A greasy patch of helix, proline-rich loops and a scattering of lysines and arginines all share one site on this ProQ/FinO domain-containing protein from Burkholderiaceae. The problem for a binder is to cover the nonpolar surface while accommodating the charges around it.

Target sequence: MQKGVVFEQLAKQAKAAPPAKTRRASPKVSARPAKPVKPFDPVLQAIAKLQKRFPPTFPKNPAPKVPLKIGIFEDLVQHAQELGLTEPALRDAIRTWCRGTCYWACLVEGAPRVDLAGQEAGHVAQADAKRAQGLQAQRVARALSRPETASKPS

Starting minibinder, 81 residues: EEYTREYFREYMRLYAAAYAKNPSPDARDLLELQAAYPLQRYYDEHGLSAEEYQRHYRAFMRDFRRYRREALRARRRAAGQ

Folding the sequences together gives this model.
């Protein structure tokens, strides 16, 4: 796969898949996503509770995410009963919130970290910013190595 | 070039219908989060930047809000209003 397609654009010229295969039976399958999840995912319900209780700390889209205070999970555990969440549910919510491109993009060296009161509580260290960039690059590399499916499955 | 409208159409309908059954500000916020989460996962799995995600998020939410309005209207018509 071409990383240029993803990096440059997405804009890519995603190839139309099926020339050499006789049946262009499914050129559209190359973009086929996973099936939709059911409503009321418990992890997303937990995140919604965090956003309602701590709006500056867990901003809603389209506001960008902010770097979280190191140790913020331990702070959240002190609120678990108030939130009606178990510690494992809080852990899953934070793991999900901090996973992926939208969170890693906010981990810029020197950016302030935010605590549960919405106040600055430290800054993103260079090592953390580099690790976030590496995770993003690893995700891009993995996406570029995924097989095209447009005309294979026939 | 953007997001695939058909890829998310069933998903938008499911969450739009769920909202229309119990509309409230809290339900709106939760169901917008839930409706957009698969888009975030899809773009994250394909290595797209947060900026690209935010652009596609705006287009996605425009479509989702339209489905939500249509679901509300259909429910009111079924209730005789």
């Amino acid at each position: 796969m071409q990383k240029g397609v993803v990096f440059e654009q997405l804009a890519k010229q995603a190839k139309a898949a099926p020339p050499a295969k006789t049946r262009r039976a499914s050129p559209k399958v190359s973009a086929r996503p996973a099936k939709p999840v059911k409503p009321f995912d418990p992890v997303l319900q937990a995140i919604a509770k965090l956003q309602k209780r701590f709006p500056p700390t867990f901003p809603k889209n389209p506001a960008p995410k902010v770097p979280l205070k190191i140790g913020i999970f331990e702070d959240l555990v002190q609120h678990a009963q108030e939130l009606g969440l178990t510690e494992p549910a809080l852990r899953d919510a934070i793991r999900t919130w901090c996973r992926g491109t939208c969170y890693w993009a906010c981990l810029v060296e020197g950016a302030p970290r935010v605590d549960l009161a919405g106040q600055e509580a430290g800054h993103v260290a260079q090592a953390d910013a580099k690790r976030a960039q590496g995770l993003q690059a690893q995700r891009v590399a993995r996406a570029l190595s995924r097989p095209e499916t447009a005309s294979k499955p026939s | 070039e953007e997001y695939t409208r058909e890829y998310f159409r069933e998903y938008m309908r499911l969450y739009a219908a769920a909202y229309a059954k119990n509309p409230s500000p809290d339900a709106r916020d939760l169901l917008e989060l839930q409706a957009a989460y698969p888009l975030q996962r899809y773009y994250d799995e394909h290595g797209l930047s947060a900026e690209e995600y935010q652009r596609h998020y705006r287009a996605f939410m425009r479509d989702f809000r339209r489905y939500r309005r249509e679901a509300l209207r259909a429910r009111r018509r079924a209730a005789g209003q």

All structures and binding outcomes here are computational estimates, and none has been measured.

The binder has three helices. Initially, helix 1 lies along target residues R32 to P39, helix 2 crosses the target helix bearing L44, I47 and A48, and helix 3 meets target N61 and C102. Each mutant is made from the current lead, the best design so far. Residues belong to the binder unless identified as the target's.

## Mutant 1

Where does L48->V/E52->L land relative to the starting design? On par, by prediction, so neither substitution is kept. Loop residue 48 only grazes target T101 as leucine or valine, and position 52 in helix 3 has no steady contact either way. The binder shifts and Y11 leaves target P36, at no evident net cost.

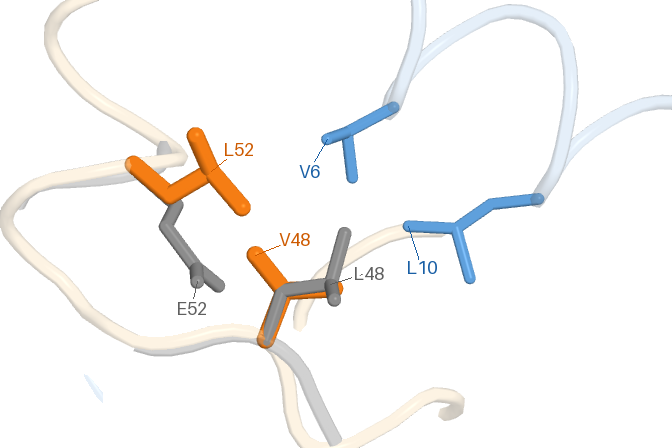
L48->V/E52->L with target V6 and L10, the old binder overlaid on the new pose, with old side chains gray, new ones orange and target residues blue. Dashes in these pictures mark polar contacts in a single prediction; some don't hold up in repeat predictions, and the text doesn't count them.

## Mutant 2

Say we engineer Y57->N into helix 3: gain, loss, or no real change in predicted binding? No real change, and tyrosine stays. Asparagine hydrogen-bonds to target N61, where the ring had packed. A50 gains packing on target A105, and M61 on target N61 and P62, while helix 1 loses target P33, P36 and P39. These changes may cancel.

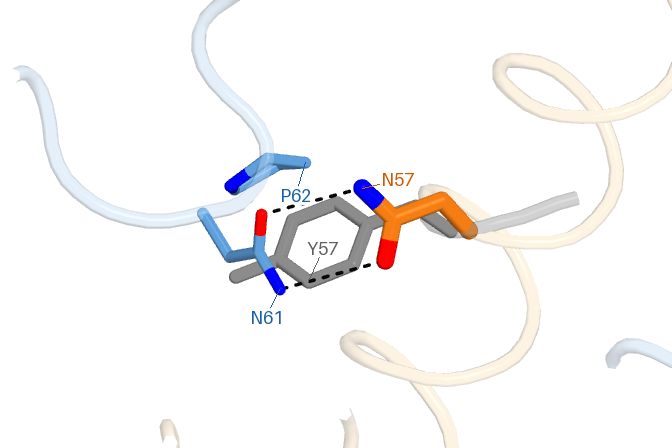
Y57->N beside target N61 and P62, with the old binder overlaid on the new pose.

## Mutant 3

How does Q40->F affect recognition of the target? Predicted recognition suffers. In helix 2, Q40 lightly touches target K65 and C102, whereas the mutant cannot be placed with confidence. A large nonpolar ring may be a poor neighbour for the lysine's charged tip.

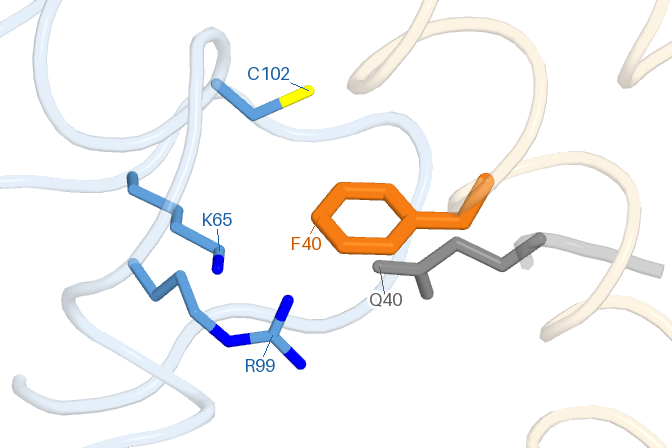
Q40->F with target K65, R99 and C102.

## Mutant 4

Where does D26->N/L48->Y land relative to the current lead? Far below it in the predictions, with no reliable pose. Neutral asparagine cannot reproduce the salt bridge from D26, in helix 2, to target K52, and tyrosine adds bulk to the loop near target T101. Either could be responsible.

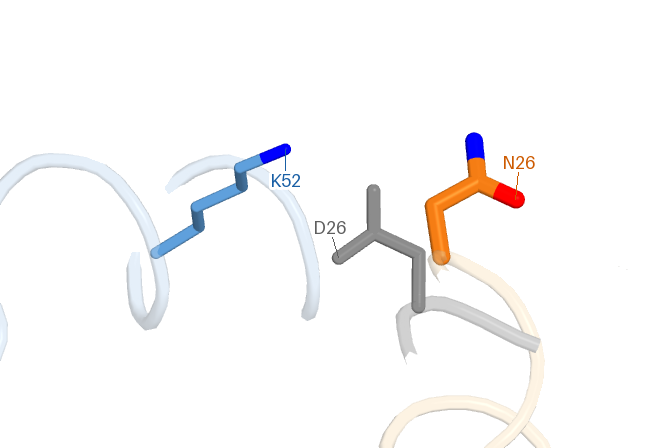
D26->N near target K52, with the mutant overlaid on the earlier pose.

## Mutant 5

Say we introduce Q40->E: gain, loss, or no real change? A predicted gain, and this becomes the current lead. Like glutamine, glutamate only brushes target K65 and C102, while the pose shifts and Y15 loses its packing on target P39. No salt bridge appears, but longer-range attraction to the lysine could explain why glutamate helps where phenylalanine hurts.

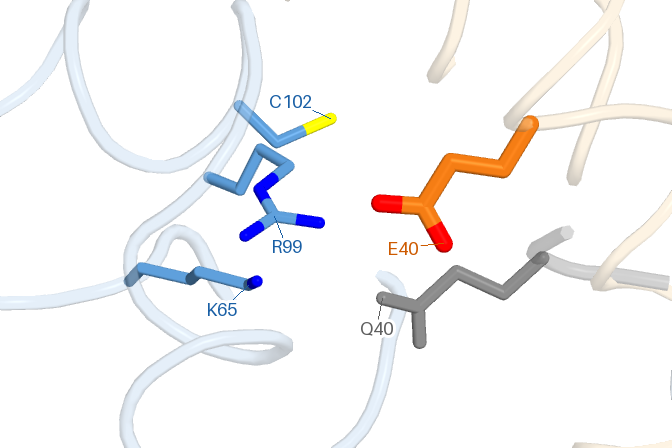
Q40->E with target K65, R99 and C102.

## Mutant 6

What does L14->R/R41->D do to recognition? It suffers badly in the model, leaving no dependable pose. L14 in helix 1 packs against target V37, and R41 in helix 2 sits near the like charge of target R139. Aspartate should ease that repulsion, but arginine puts charge into a nonpolar contact. Their effects cannot be separated.

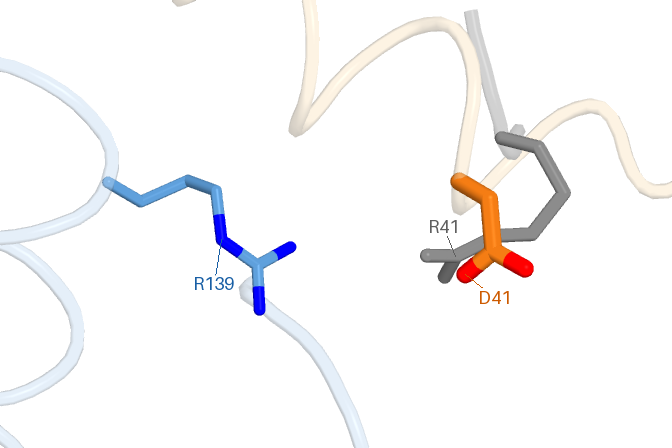
R41->D near target R139, with the mutant overlaid on the earlier pose.

## Mutant 7

Where does D63->E fall against the current lead? Below it, as computed. Neither acid makes a lasting target contact from this helix 3 position. The pose moves, but the contacts do not explain the loss.

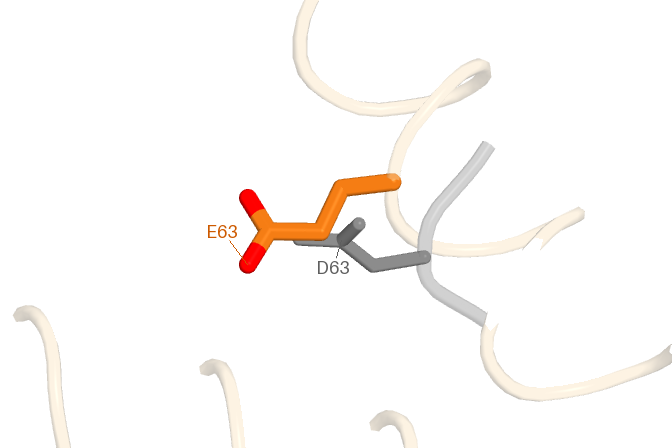
D63->E, with no target residue close enough to draw.

## Mutant 8

Suppose we make E1->S/E45->Q: gain, loss, or no real change? A predicted loss. Residue 1 has no steady partner before or after. E45 in helix 2 skims target R139, A143 and R146, and glutamine still skims the arginines. Removing negative charge beside them plausibly costs attraction, though the terminal substitution may contribute.

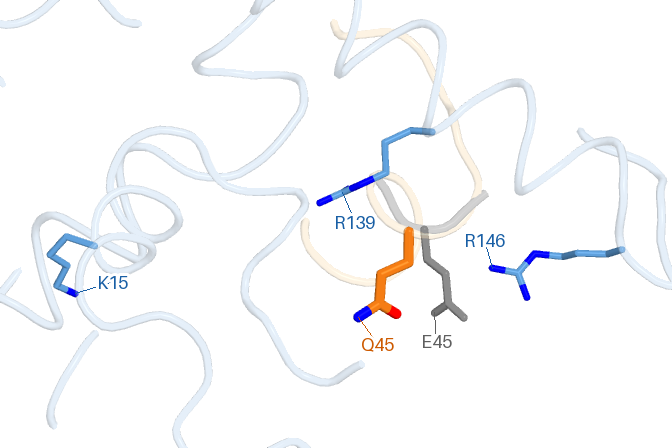
E45->Q with target K15, R139 and R146.

## Mutant 9

How does recognition respond to S24->D/H46->E? It is predicted to suffer. Loop residue 24 stays unengaged, while position 46 in helix 2 adds a faint contact with target R146 to that with target A143. The shifted pose gains hydrogen bonds from Y15 and Q34 to the target backbone, and L31 settles against target P39. These added contacts leave the decline unexplained.

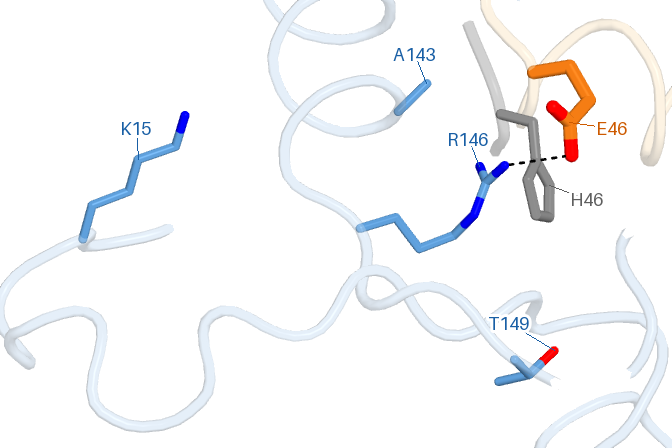
H46->E with target K15, A143, R146 and T149.

## Mutant 10

Where does L31->K land relative to the current lead? Far below it, with no trustworthy pose predicted. L31 in helix 2 has no steady target contact in the current lead, although it rests on target F40 in the starting design. Lysine may disturb the binder's own packing or bring unwelcome charge near the interface.

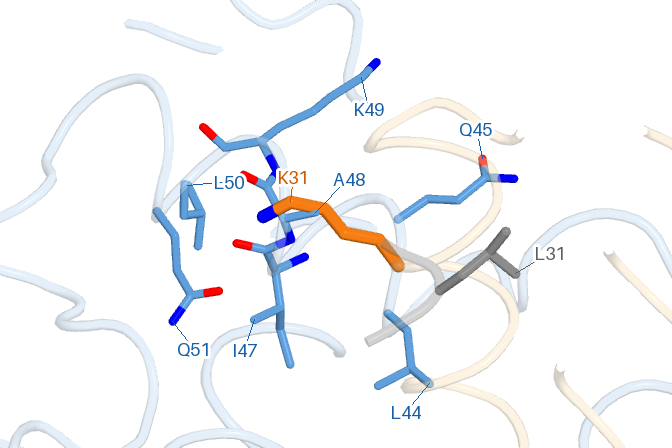
L31->K overlaid on the earlier pose, with target residues including L44, I47 and A48.

## Mutant 11

Say we build E1->D/A50->S: gain, loss, or no real change? A large predicted loss, with the binder's placement uncertain. E1 has no regular partner, and A50 in helix 3 just reaches target T101, C102 and A105. A hydroxyl may be awkward there, but such light contacts hardly account for so large a drop.

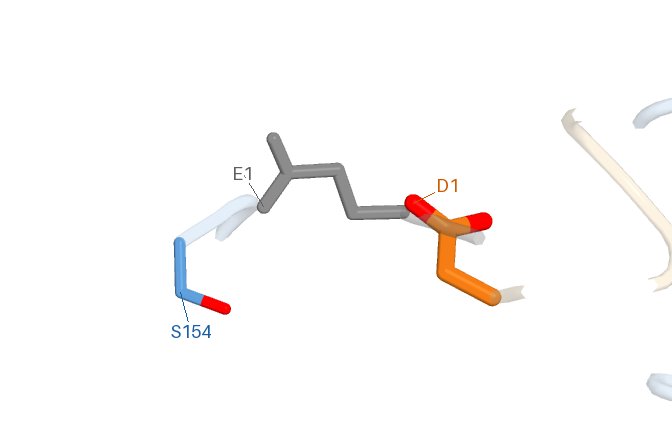
E1->D with target S154, the mutant overlaid on the earlier pose.

## Mutant 12

What is the effect of E6->I/L33->F on recognition? Modelled recognition suffers greatly, and no convincing pose emerges. E6 in helix 1 makes no steady contact, but L33 in helix 2 nestles against target I47 and A48. A rigid ring may not fit that space, although the substitution is not tested alone.

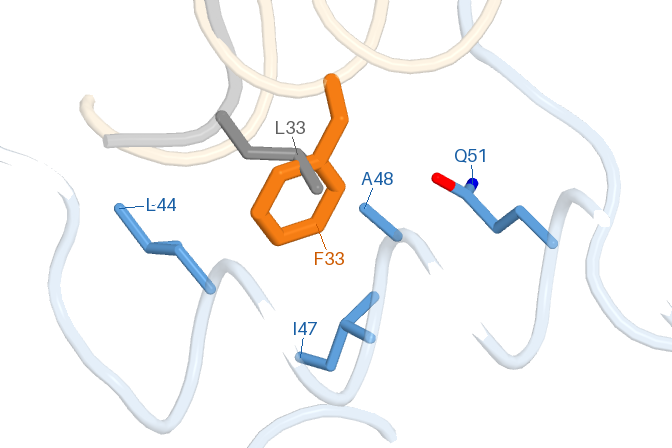
L33->F with target L44, I47, A48 and Q51.

## Mutant 13

Where does H46->Q stand against the current lead? Above it by prediction, so it is carried forward. Histidine grazes target A143, and glutamine, in a shifted pose, also grazes target R146. A flexible, neutral amide may suit this edge. Glutamate makes the same light contacts in a losing mutant, but alongside S24->D, so the comparison is imperfect.

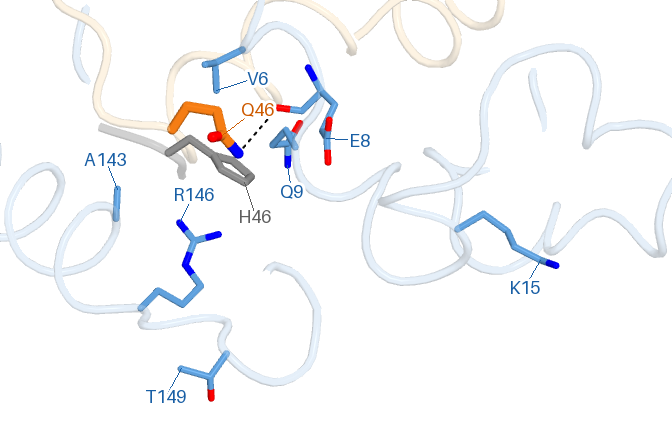
H46->Q with target residues including A143, R146 and T149.

## Mutant 14

Say we engineer Y53->F/Q54->R into helix 3: gain, loss, or no real change? A computed gain, and both join the current lead. Residue 53 rests on target C102 with or without its hydroxyl. Residue 54 trades a hydrogen bond to target N61 for one to the backbone of target P62, and its packing extends from that proline to target P64. Y57 and R58 also settle against target P62. Fuller coverage of this loop probably helps, though neither substitution can take sole credit.

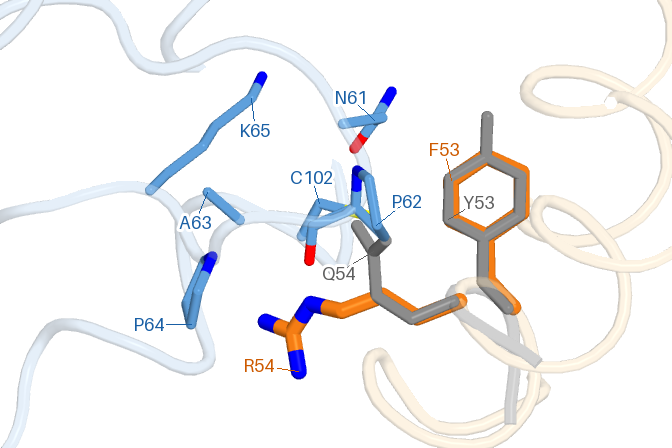
Y53->F/Q54->R with target N61 through K65 and C102.

## Mutant 15

How does Y37->M affect recognition? It suffers in the prediction. Both side chains reach from helix 2 to pack against target L44, but the pose moves. Tyrosine's flat ring or its hydroxyl may supply something that flexible methionine cannot.

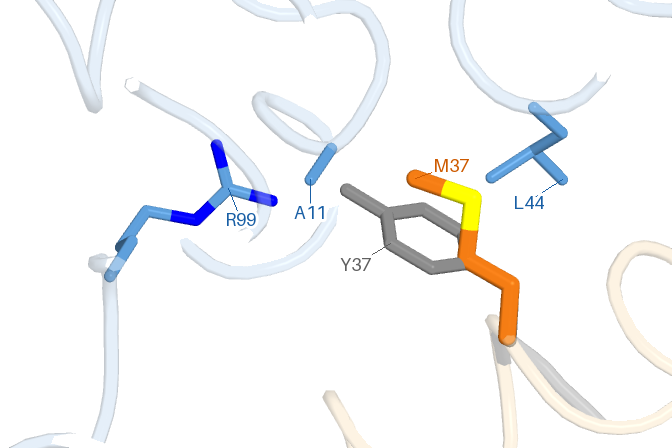
Y37->M with target A11, L44 and R99, the old binder overlaid on the new pose.

## Mutant 16

Where does L33->F/Q34->E land relative to the current lead? Far below it, without a credible predicted pose. L33 fits against target L44, I47 and A48. Its neighbour Q34 touches target L44 and hydrogen-bonds to the backbone of target K38. Another large loss involving phenylalanine strengthens the suspicion of crowding, but glutamate also removes a hydrogen-bond donor and puts charge beside a leucine.

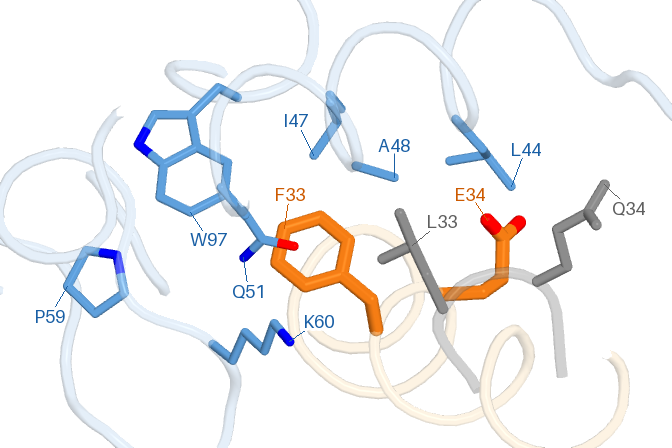
L33->F/Q34->E overlaid on the earlier pose, with target residues including L44, I47, A48 and K60.

## Mutant 17

Suppose we introduce E10->P/A79->R: gain, loss, or no real change? A predicted gain, and both are kept. E10 in helix 1 has no steady contact, whereas proline packs against target P33. Position 79, late in helix 3, remains unengaged. Proline usually strains a helix, but the new nonpolar contact may outweigh that cost. A contribution from arginine cannot be excluded.

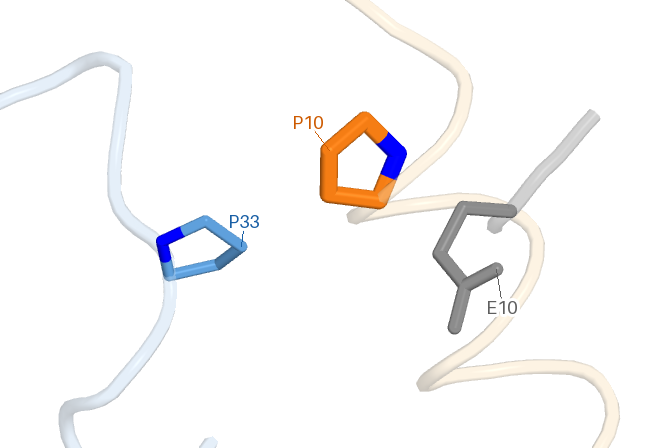
E10->P beside target P33.

## Mutant 18

What does A18->E/F60->V do to recognition? Predicted recognition suffers severely. Unlike alanine, glutamate in helix 1 lies against target P39, and the shifted pose adds packing of Y7 on target P33 and Y11 on target P36, plus a salt bridge from E40 to target K65. Position 60 in helix 3 has no steady target contact either way. The interface contacts do not explain the drop, but shrinking F60 might weaken the binder's core.

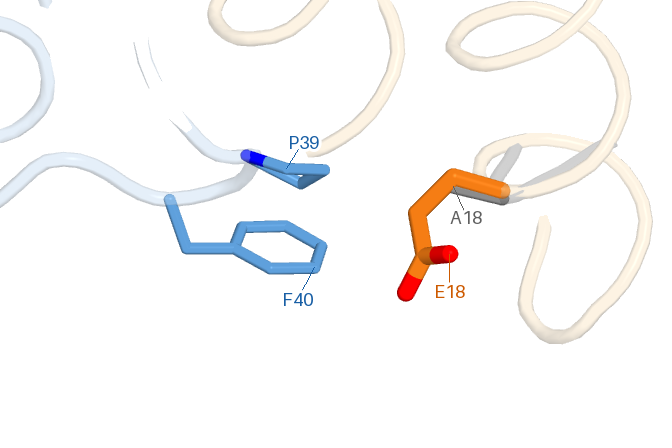
A18->E with target P39 and F40, the old binder overlaid on the new pose.

## Mutant 19

Where does A36->G/F60->V fall against the current lead? Far below it, as modelled. Neither position engages the target before or after, and the loss comes despite E40 gaining a salt bridge to target K65 and packing on target C102. F60->V is again a suspect, though glycine could also loosen helix 2.

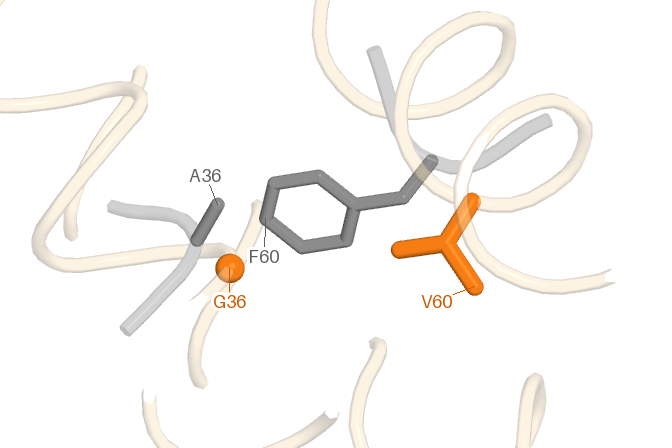
A36->G/F60->V, with no target residue close enough to draw.

## What this target wants

The best design is mutant 17, which carries E10->P/Q40->E/H46->Q/Y53->F/Q54->R/A79->R. It is predicted to be far better than the start, with a confidently modelled interface.

Final sequence: EEYTREYFRPYMRLYAAAYAKNPSPDARDLLELQAAYPLERYYDEQGLSAEEFRRHYRAFMRDFRRYRREALRARRRARGQ

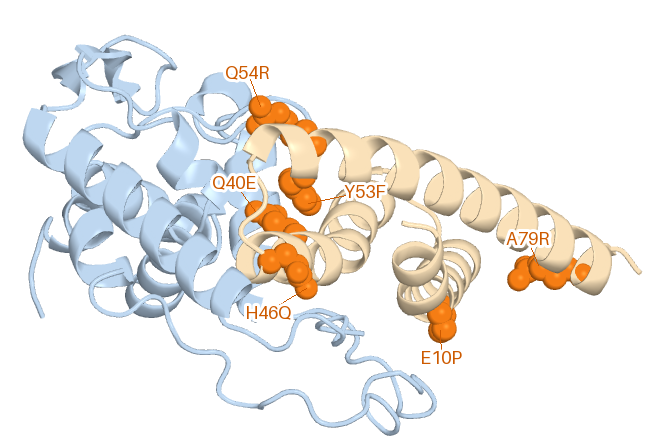
The final complex, with the target pale blue, the binder pale orange and side chains that differ from the start as orange spheres.

The predictions favor an interface centred on helix 2. Leucine at 33 fits against target L44, I47 and A48, flanked by L30 on target Q45 and neutral Q34 on target F40 and L44. Tyrosine at 37 packs against target L44 and T96 and hydrogen-bonds to target R99. Acids meet the surrounding positive charges: D26 pairs with target K52, D29 with target K60, and D44 with target R139 while also hydrogen-bonding to target T101. At the margins, glutamate is favored at 40 and glutamine at 46.

The other helices are predicted to do best covering the target's loops. P10 and Y15 offer rings to target P33 and V37, small A50 and aromatic F53 meet target C102, and the long or flat side chains of R54, Y57 and R58 gather around target P62.

The predictions argue against phenylalanine at 40, lysine at 31, methionine at 37 and glutamate at 63. Less certainly, because the evidence comes from paired substitutions, they discourage enlarging L33, shrinking F60, charging L14 or neutralising D26 and E45. Extra contacts alone do not ensure better predicted binding, and residues with no steady target contact can still matter greatly.